Binder design against a Synechococcus PAS fold protein

The target was a PAS fold protein from an unclassified Synechococcus.

Target sequence: MENLLSLVVNATDNCIYVKDRDLRFLFVNSAVSRLYEADAESMIGKSDIDFIAPEQSALFNEADRRVIDSGVKECFRFEIEIKGVIYIAEDHKFPVMIDGSRCVAGIGVLTPKAG

Starting binder sequence: NKDNIMTEEEVDELFKKIRKIPNKEEREKAHFRAVKLVALYSILSELIELYSEQLSKTSSKKLSKALKKSIKNFKKQRKKVFKEFMKLLKKVSK

Folding the sequences together gives this model.
Amino acid sequence: MENLLSLVVNATDNCIYVKDRDLRFLFVNSAVSRLYEADAESMIGKSDIDFIAPEQSALFNEADRRVIDSGVKECFRFEIEIKGVIYIAEDHKFPVMIDGSRCVAGIGVLTPKAG
Amino acid sequence: NKDNIMTEEEVDELFKKIRKIPNKEEREKAHFRAVKLVALYSILSELIELYSEQLSKTSSKKLSKALKKSIKNFKKQRKKVFKEFMKLLKKVSK
């Protein structure tokens, strides 16, 4: 609980995203753009696999699929390597109805492990 | 909407109206903006919920004050997002 509060209250650069039923990006904020080292506009319509390693993208997409299929939000804490940097990640995924389809949105708090 | 609540019915109506825009560029711009507004509203609502849960559990006066300030700011931002959503819905309804 206090770790969640500390991360959320002190987070200044949360990753914010939305993915459609096919797990293609519908929206990303500048934090995701910086994390994936890609222009936000160029990310729309593409998937995690287009930017990060297959096992990392599968980790995200398995949770994405569960939220879309179940309609129940999930929170995961895990370690992940993105573009050579290891992060401690807390990812809050939740369903959003967009254009008649259940999509998944998220708030990711990523803190570099090695500082 | 008096309570600034973005309903599923209003979201469905917005996307239905956007699909009827004949110009492709205009339709795509409206679609992207609609997705952004719905996403931001949903994310702000989730943040308000998370911070409110923490507020109900803390006995720290300092932390309570900080949480209340953040919740107030998220609610203000959500109200702005809702107003932009309604403006877009009105625009595409003409």
């Amino acid at each position: 609980m206090e770790n969640l509060l500390s991360l959320v209250v002190n987070a200044t650069d949360n990753c914010i995203y939305v993915k459609d039923r096919d797990l293609r990006f519908l929206f990303v904020n500048s934090a995701v753009s910086r994390l994936y080292e890609a222009d936000a506009e160029s990310m729309i319509g593409k998937s995690d696999i287009d930017f990060i390693a297959p096992e990392q993208s599968a980790l995200f997409n398995e949770a994405d699929r569960r939220v879309i299929d179940s309609g129940v939000k999930e929170c995961f804490r895990f370690e992940i390597e993105i573009k050579g940097v290891i992060y401690i990640a807390e990812d809050h995924k939740f369903p959003v109805m967009i254009d008649g389809s259940r999509c998944v949105a998220g708030i990711g708090v990523l803190t570099p492990k090695a500082g | 909407n008096k309570d600034n609540i973005m309903t599923e019915e209003e979201v469905d109506e917005l996307f239905k109206k956007i699909r009827k825009i004949p110009n492709k560029e205009e339709r795509e711009k409206a679609h992207f903006r609609a997705v952004k507004l719905v996403a931001l509203y949903s994310i702000l609502s989730e943040l308000i919920e998370l911070y409110s849960e923490q507020l109900s559990k803390t006995s720290s006066k300092k932390l309570s004050k900080a949480l209340k300030k953040s919740i107030k700011n998220f609610k203000k931002q959500r109200k702005k997002v809702f107003k932009e959503f309604m403006k877009l819905l009105k625009k595409v309804s003409k």

All structures here were modeled rather than measured, so read every effect on binding as a prediction.

1. The starting binder, the first working design, received V11L+R19Y+E46D+L63H. Binder R19 and E46 had formed salt bridges with target D99 and K73, and E46 had also lain against target F94 and I107. Binder L63 had touched target L5, while V11 had grazed target M97. Adding these replacements was predicted to make binding far weaker. No reliable bound arrangement emerged. Tyrosine lacks arginine's charge and aspartate has less reach than glutamate, so both salt bridges may have suffered.

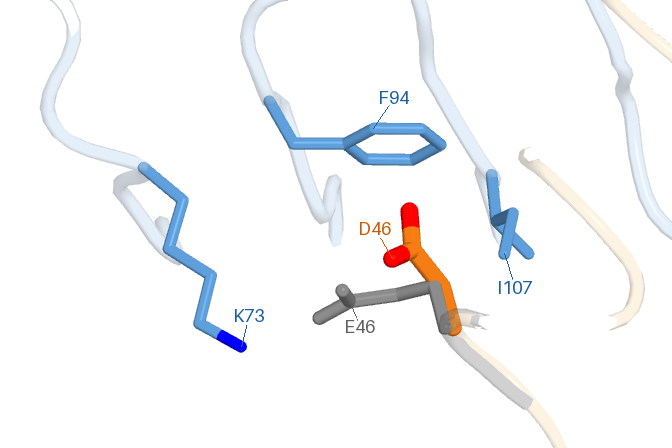
E46D beside target K73, F94 and I107, with the variant overlaid on the earlier pose (old side chain gray, new one orange, target residues blue). Dashes in these pictures mark polar contacts in a single prediction; the text goes by what most predictions agree on, which may be fewer bonds.

2. The next variant was E46I+L50I+L67A. Binder E46 had paired with target K73, L50 had rested on target H92, and L67 had made no lasting contact. Per the model, binding moved sharply downward. The binder shifted, and I46 kept target F94 and I107 without the salt bridge, while I50 only brushed target I107. Branching close to the backbone may have fitted poorly here, and alanine at 67 may have loosened the binder's own packing.

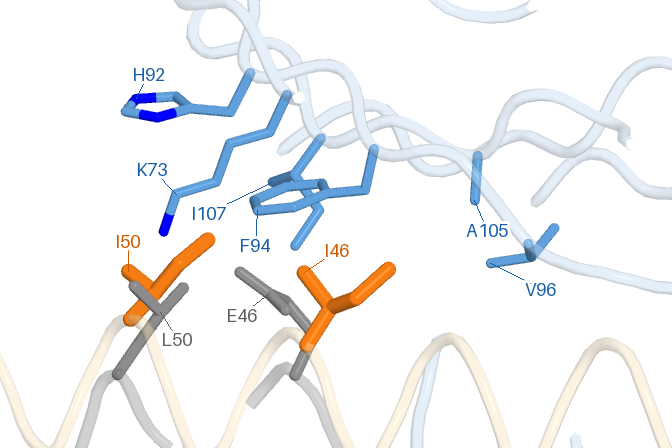
E46I and L50I with target K73, H92, F94 and I107.

3. In E46G+Q54R+L63R+K69A, binder E46 had contacted target K73, F94 and I107, and L63 had contacted target L5; Q54 and K69 had no steady partners. Predicted binding got worse. The pose moved, G46 scarcely reached target F94 and I107, R63 left the target, and R54 only skimmed target E90 and V109. Lost nonpolar contact was a plausible cause, though no single replacement could be blamed.

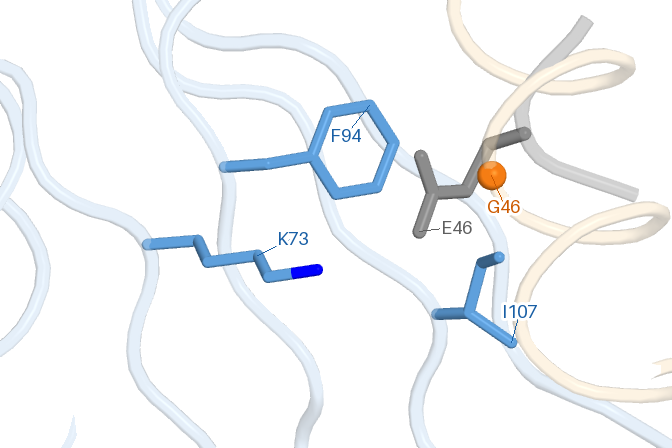
E46G with target K73, F94 and I107.

4. H31K+I43F+L47R+Y51M replaced binder residues that had hydrogen bonded to target D99 (H31) and the target V8 backbone (Y51), or had packed against target I16, F94 and I107 (I43) and I107 alone (L47). This binder fell far short of the working design in modeled binding. Both hydrogen bonds vanished, although R47 made one to the target L7 backbone. F43 spread onto target A105 and G106, while binder S42 lost target V96. A large ring and a charge probably suited this nonpolar patch poorly.

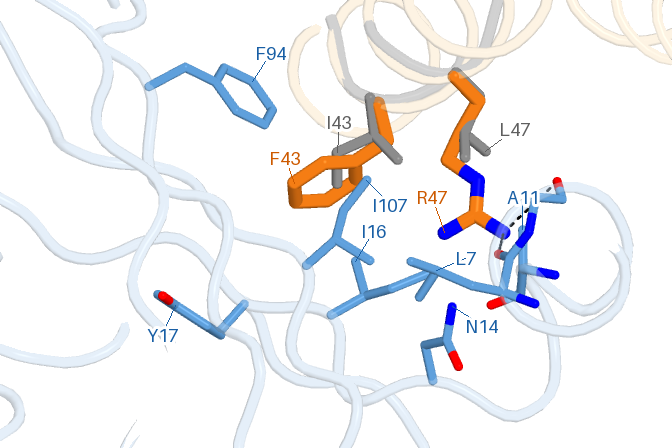
I43F and L47R among target L7, V8, I16, F94 and I107.

5. In N4Y+H31Y+A39I+F74Y, binder H31 had hydrogen bonded to target D99, A39 had just reached target V18, and N4 and F74 had no steady contacts. On this prediction, binding became stronger, and the variant became the working design. I39 settled against target V18 and I98, and Y31 lay against target D99; the other new tyrosines stayed off the target. Contacts with target L26, F27 and I44 were lost. Isoleucine probably filled nonpolar space that alanine had left open, but its effect was not isolated.

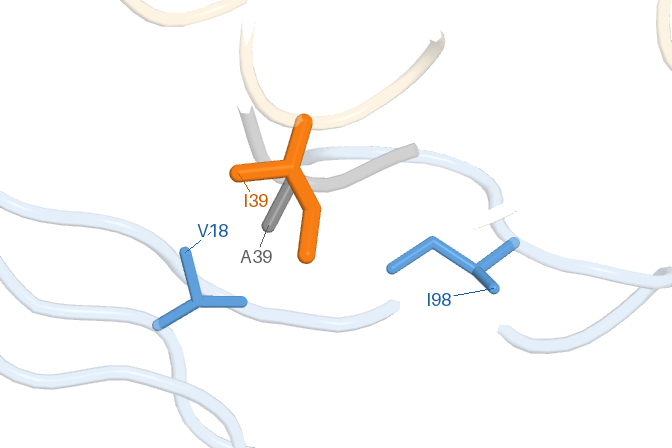
A39I with target V18 and I98.

6. Of the binder residues in K36Q+L44E+L47Q+V81Y, only L47 had a steady partner, target I107. Adding this set was expected to weaken binding greatly. The binder changed position, leaving Q36 on target F94 and Q47 faintly touching target I98 and D99, while binder S42 lost target V96. Swapping two leucines for polar residues likely disrupted the greasy face of the second helix.

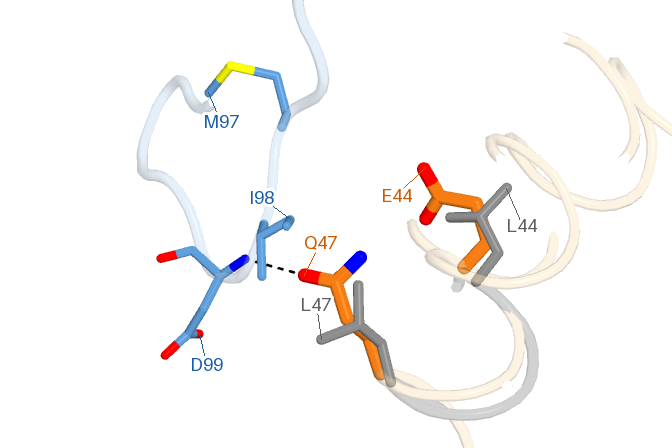
L47Q and L44E near target M97, I98 and D99, with the earlier binder overlaid on the new pose.

7. N1S+E46G+Q77A+E84M removed binder E46 from target K73, F94 and I107 and changed three residues without steady contacts. Per the model, binding moved neither clearly up nor down, and the working design was kept. G46 hardly touched the target, but binder L47 gained target I16, Y74 gained target V8, and M84 brushed target M1. These contacts may have compensated; evidently the salt bridge at 46 was dispensable in this setting.

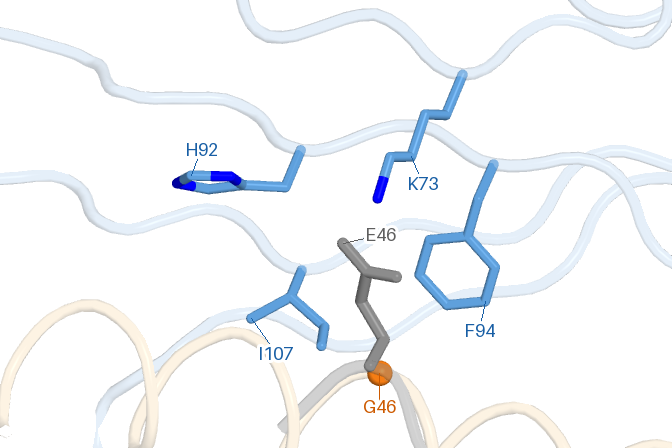
E46G beside target K73, H92, F94 and I107.

8. In I43V+V81A+E84M, binder I43 had rested on target I16, while V81 and E84 had no lasting contacts. Computed binding got better, and this variant became the working design. V43 kept target I16. Binder M84 and R33 now packed against target M1, K80 against target L4, and Q77 against target V8. The smaller side chains at 43 and 81 may have let the target's first helix nestle closer. E84M had also appeared in variant 7 without a net gain, so it could not simply take the credit.

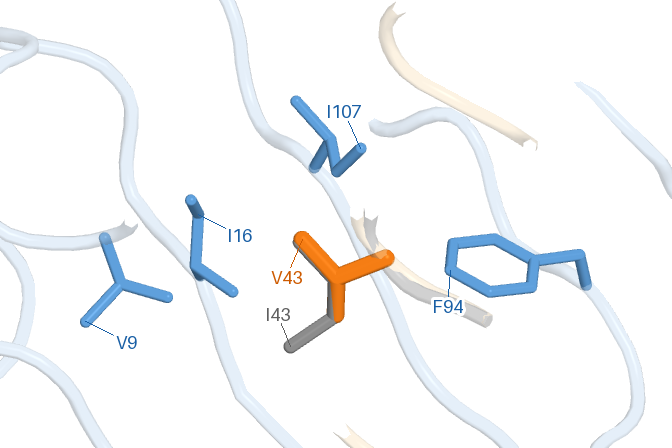
I43V with target V9, I16, F94 and I107.

9. F15Y+L47M+E49S+M84Y altered binder contacts with target I98 and D99 (F15), I107 (L47) and M1 (M84), and a salt bridge to target K73 (E49). This binder roughly matched the working design in predicted binding and was not carried forward. Y15 kept its partners, S49 hydrogen bonded to target K73, and Y84 touched target M1 and L4. M47 met target V8 and I107 only lightly, while binder Y31 gained a hydrogen bond to target D99. Most roles were preserved, which probably explained the tie.

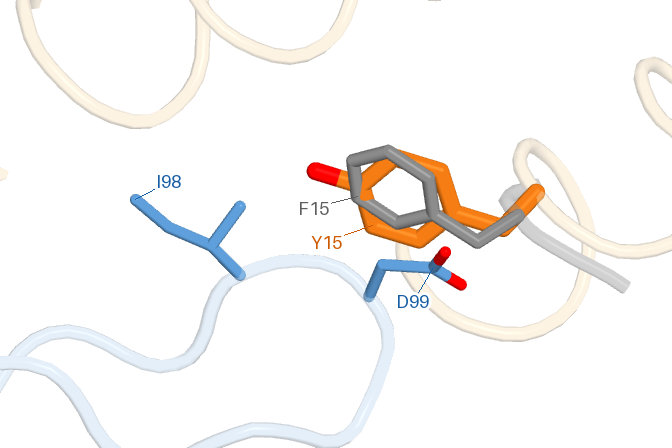
F15Y with target I98 and D99.

10. In F15Y+I39V+E46L+K80H, binder F15 had touched target I98 and D99, I39 target V18 and I98, E46 target K73, F94 and I107, and K80 target L4. On this prediction, binding became far weaker. The model found no trustworthy pose, so contacts offered no explanation. Since variant 9 had tolerated F15Y, suspicion fell more on the other replacements.

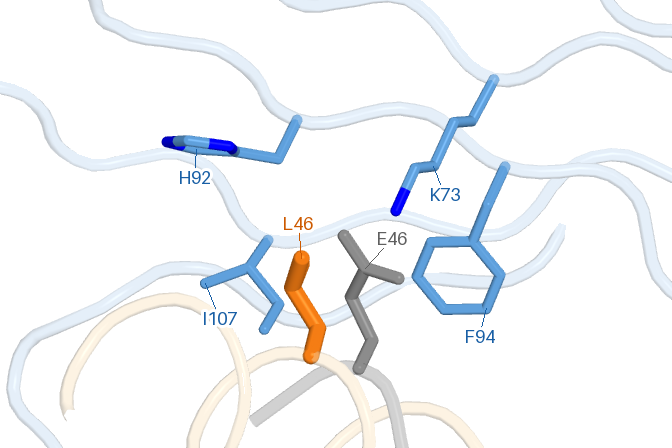
E46L with target K73, H92, F94 and I107.

11. In I5E+L40Y+Y51R, binder L40 had nestled among target L4, L5 and V8, while I5 and Y51 had no steady partners. Adding these replacements was predicted to make binding weaker. Y40 lay on target L5, S6, V9 and F27, and R51 hydrogen bonded to target N14. However, binder R33, K36 and L44 lost target M1, L5 and V8, respectively. The ring seemed to change how the target's first helix was seated, at a cost that new contacts did not repay.

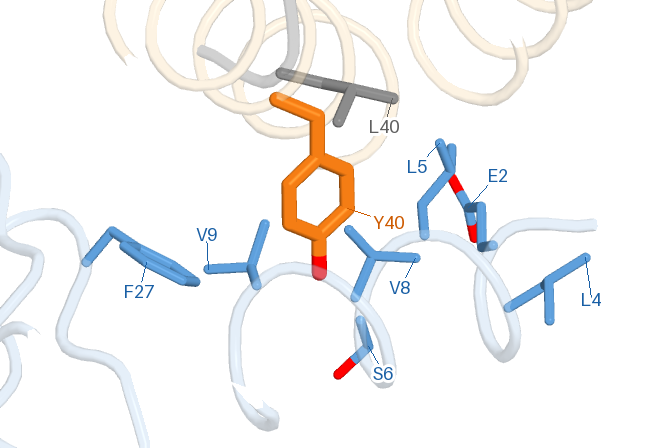
L40Y among target L4, L5, S6, V8, V9 and F27.

12. R33Q+I39M+L40F+V43I changed binder residues that had touched target M1 (R33), V18 and I98 (I39), L4, L5 and V8 (L40), and I16 (V43). Per the model, binding stayed about level, and the working design remained. F40 turned toward target L5, S6 and F27, and binder K36, L44 and K80 lost their hold on the target's first helix. Meanwhile M39 added target L26 and F27, I43 added target F27, and Q33 hydrogen bonded to target E2. These gains plausibly offset the losses.

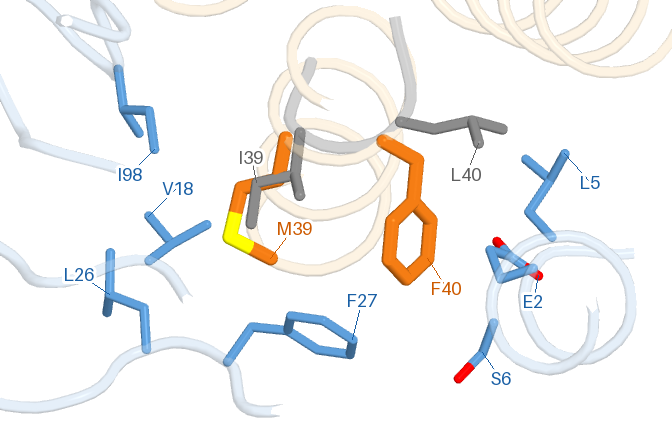
I39M and L40F with target L5, S6, V18, L26, F27 and I98.

13. In I39L+L40Q+K80V, binder I39 had contacted target V18 and I98, L40 target L4, L5 and V8, and K80 target L4. Modeled binding got much worse. The binder slid, Q40 and V80 held nothing steadily, and L39 traded target I98 for I16 and F27. A polar amide at 40 was probably a poor substitute for leucine against the target's nonpolar helix face.

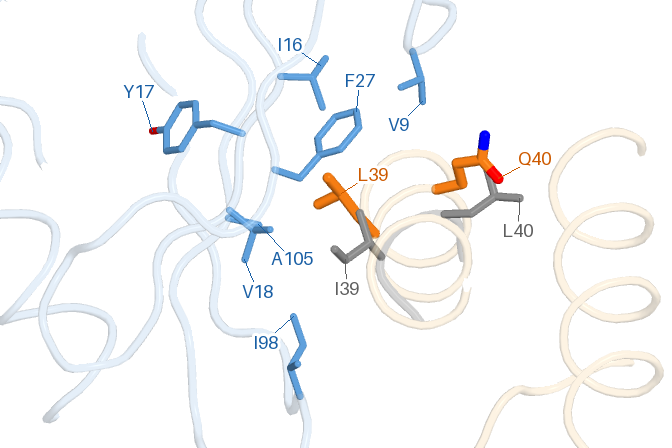
I39L and L40Q with target I16, V18, F27 and I98.

14. In Y31L+I39V+L40Y+V43I, binder Y31 had lain against target D99, I39 against target V18 and I98, L40 against the target's first helix, and V43 against target I16. This binder greatly underperformed the working design in computed binding. L31 hardly reached target D99, V39 lost target I98, and I43 kept target I16. Y40 touched target L5 and F27, and binder K36 and L44 again lost their partners. Smaller residues at 31 and 39 may have compounded the ring's cost.

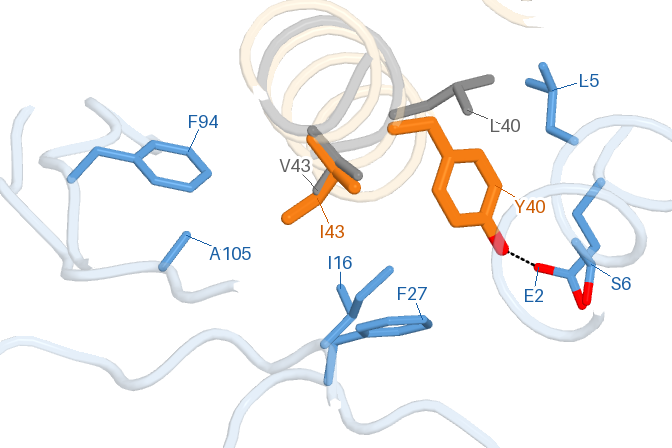
L40Y and V43I with target L5, I16 and F27.

15. Y31M+E46F+L47I replaced the binder's contacts with target D99 (Y31), K73, F94 and I107 (E46), and I107 (L47). On this prediction, binding was far weaker. M31 and I47 kept their partners, and F46 covered target H92, F94 and I107 without a salt bridge. Binder R33 and M84 lost target M1, and L50 lost target I107. Since glycine at 46 had once been tolerated, added bulk may have mattered more than the missing charge.

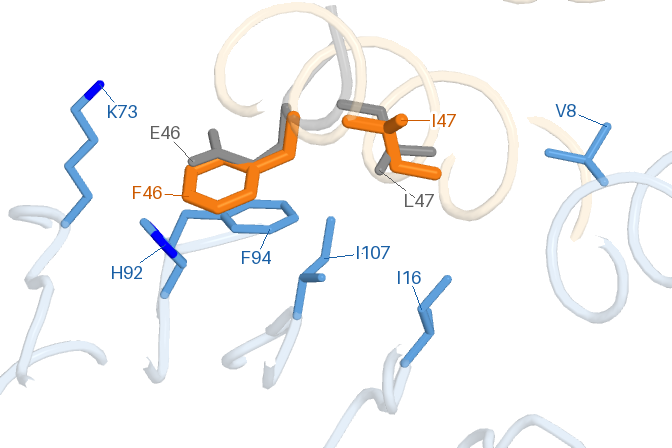
E46F and L47I with target K73, H92, F94 and I107.

16. In V43I+L44P+K80Q, binder V43, L44 and K80 had rested on target I16, V8 and L4, respectively. Adding this set was expected to make binding much weaker. No dependable complex was obtained. Proline was the likeliest cause, because it cannot donate a backbone hydrogen bond and here sat within the main binding helix.

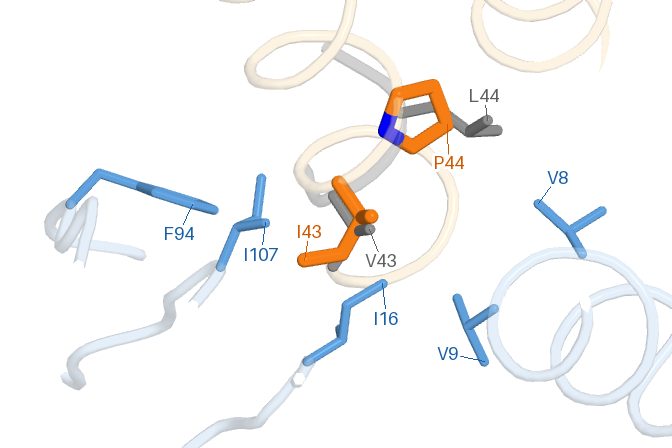
V43I and L44P with target V8, V9, I16, F94 and I107.

17. In I39L+L40F+K80M, binder I39 had touched target V18 and I98, L40 target L4, L5 and V8, and K80 target L4. Per the model, binding dropped steeply. L39 and M80 kept those partners, but F40 moved to target L5, S6 and F27. Binder K36 and L44 lost the target's first helix, and F15 lost target I98. Compared with variant 12, which shared L40F, there seemed to be little new contact to compensate.

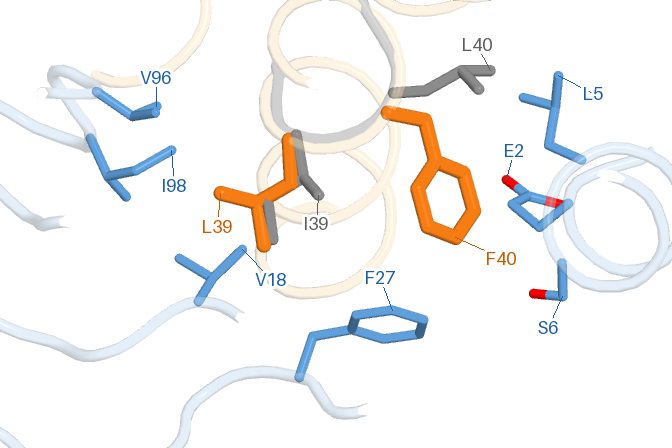
L40F and I39L with target L5, S6, V18, F27 and I98.

18. In E8S+L44N+E49D+Q77I, binder L44 and Q77 had both packed against target V8, E49 had formed a salt bridge with target K73, and E8 had grazed target M97. Predicted binding got far worse. None of the new residues held a steady contact. Uncovering target V8 probably hurt, and aspartate apparently failed to pair with target K73.

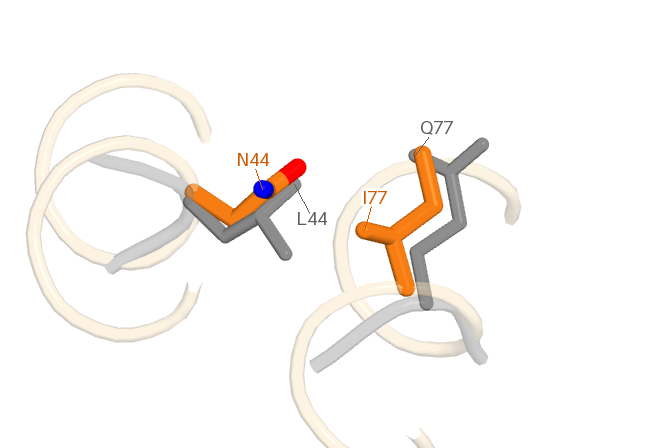
Q77I and L44N, with the earlier binder overlaid on the new pose and no target residue near enough to draw.

19. In F15L+Q77K+M84Q, binder F15 had lain on target I98 and D99, Q77 on target V8, and M84 on target M1. This binder was predicted to fall far below the working design in binding. No convincing pose remained to show why. Losing the ring at 15 and adding polarity or charge beside the target's first helix may both have contributed.

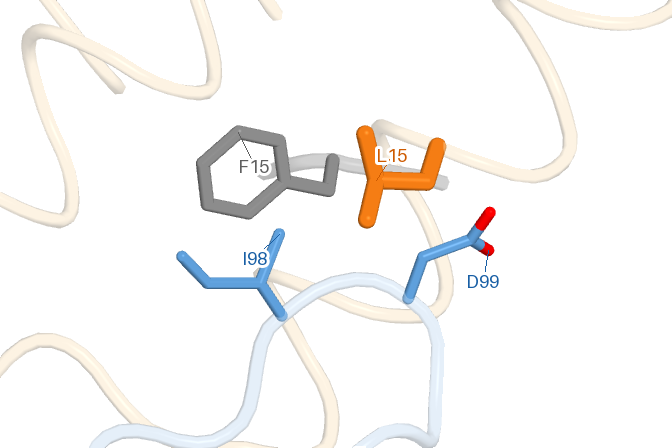
F15L with target I98 and D99.

The best design overall was variant 8, which carried N4Y+H31Y+A39I+F74Y and I43V+V81A+E84M. Its predicted binding was far better than that of the starting binder, and its interface was modeled with confidence.

Final binder sequence: NKDYIMTEEEVDELFKKIRKIPNKEEREKAYFRAVKLVILYSVLSELIELYSEQLSKTSSKKLSKALKKSIKNYKKQRKKAFKMFMKLLKKVSK

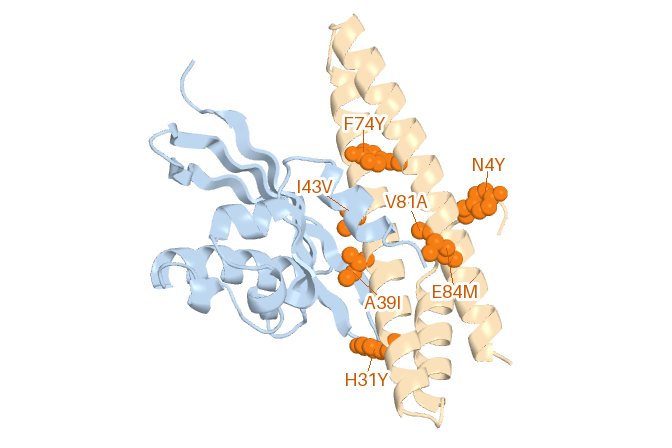
The final complex, with the target pale blue, the binder pale orange, and side chains that differ from the start as orange spheres.

For this target, the predictions favored a largely nonpolar face on the binder's second helix. Isoleucine at binder 39 covered target V18 and I98, valine at 43 met target I16, and leucines at 47 and 50 covered target I107, with L50 also on target H92. Methionine at 39 or 47 and isoleucine at 43 were tolerated in some combinations. Against the target's first helix, the models preferred leucines at binder 40 and 44, supported by Q77, K80 and M84 from the binder's third helix.

At the edges, the predictions favored aromatic rings at binder 15 and 31 and arginine at 19 around target D99, with glutamates at 46 and 49 facing target K73. Each salt bridge to K73 could be given up in one setting, with glycine at 46 or serine at 49.

The predictions argued against polar or charged residues at binder 40, 44 and 47, proline within the second helix, a ring at 43, and large nonpolar residues at 46. Rings at 40 consistently cost contacts with the target's first helix and at best broke even. Because every variant combined several replacements, these preferences remained inferences from recurring patterns.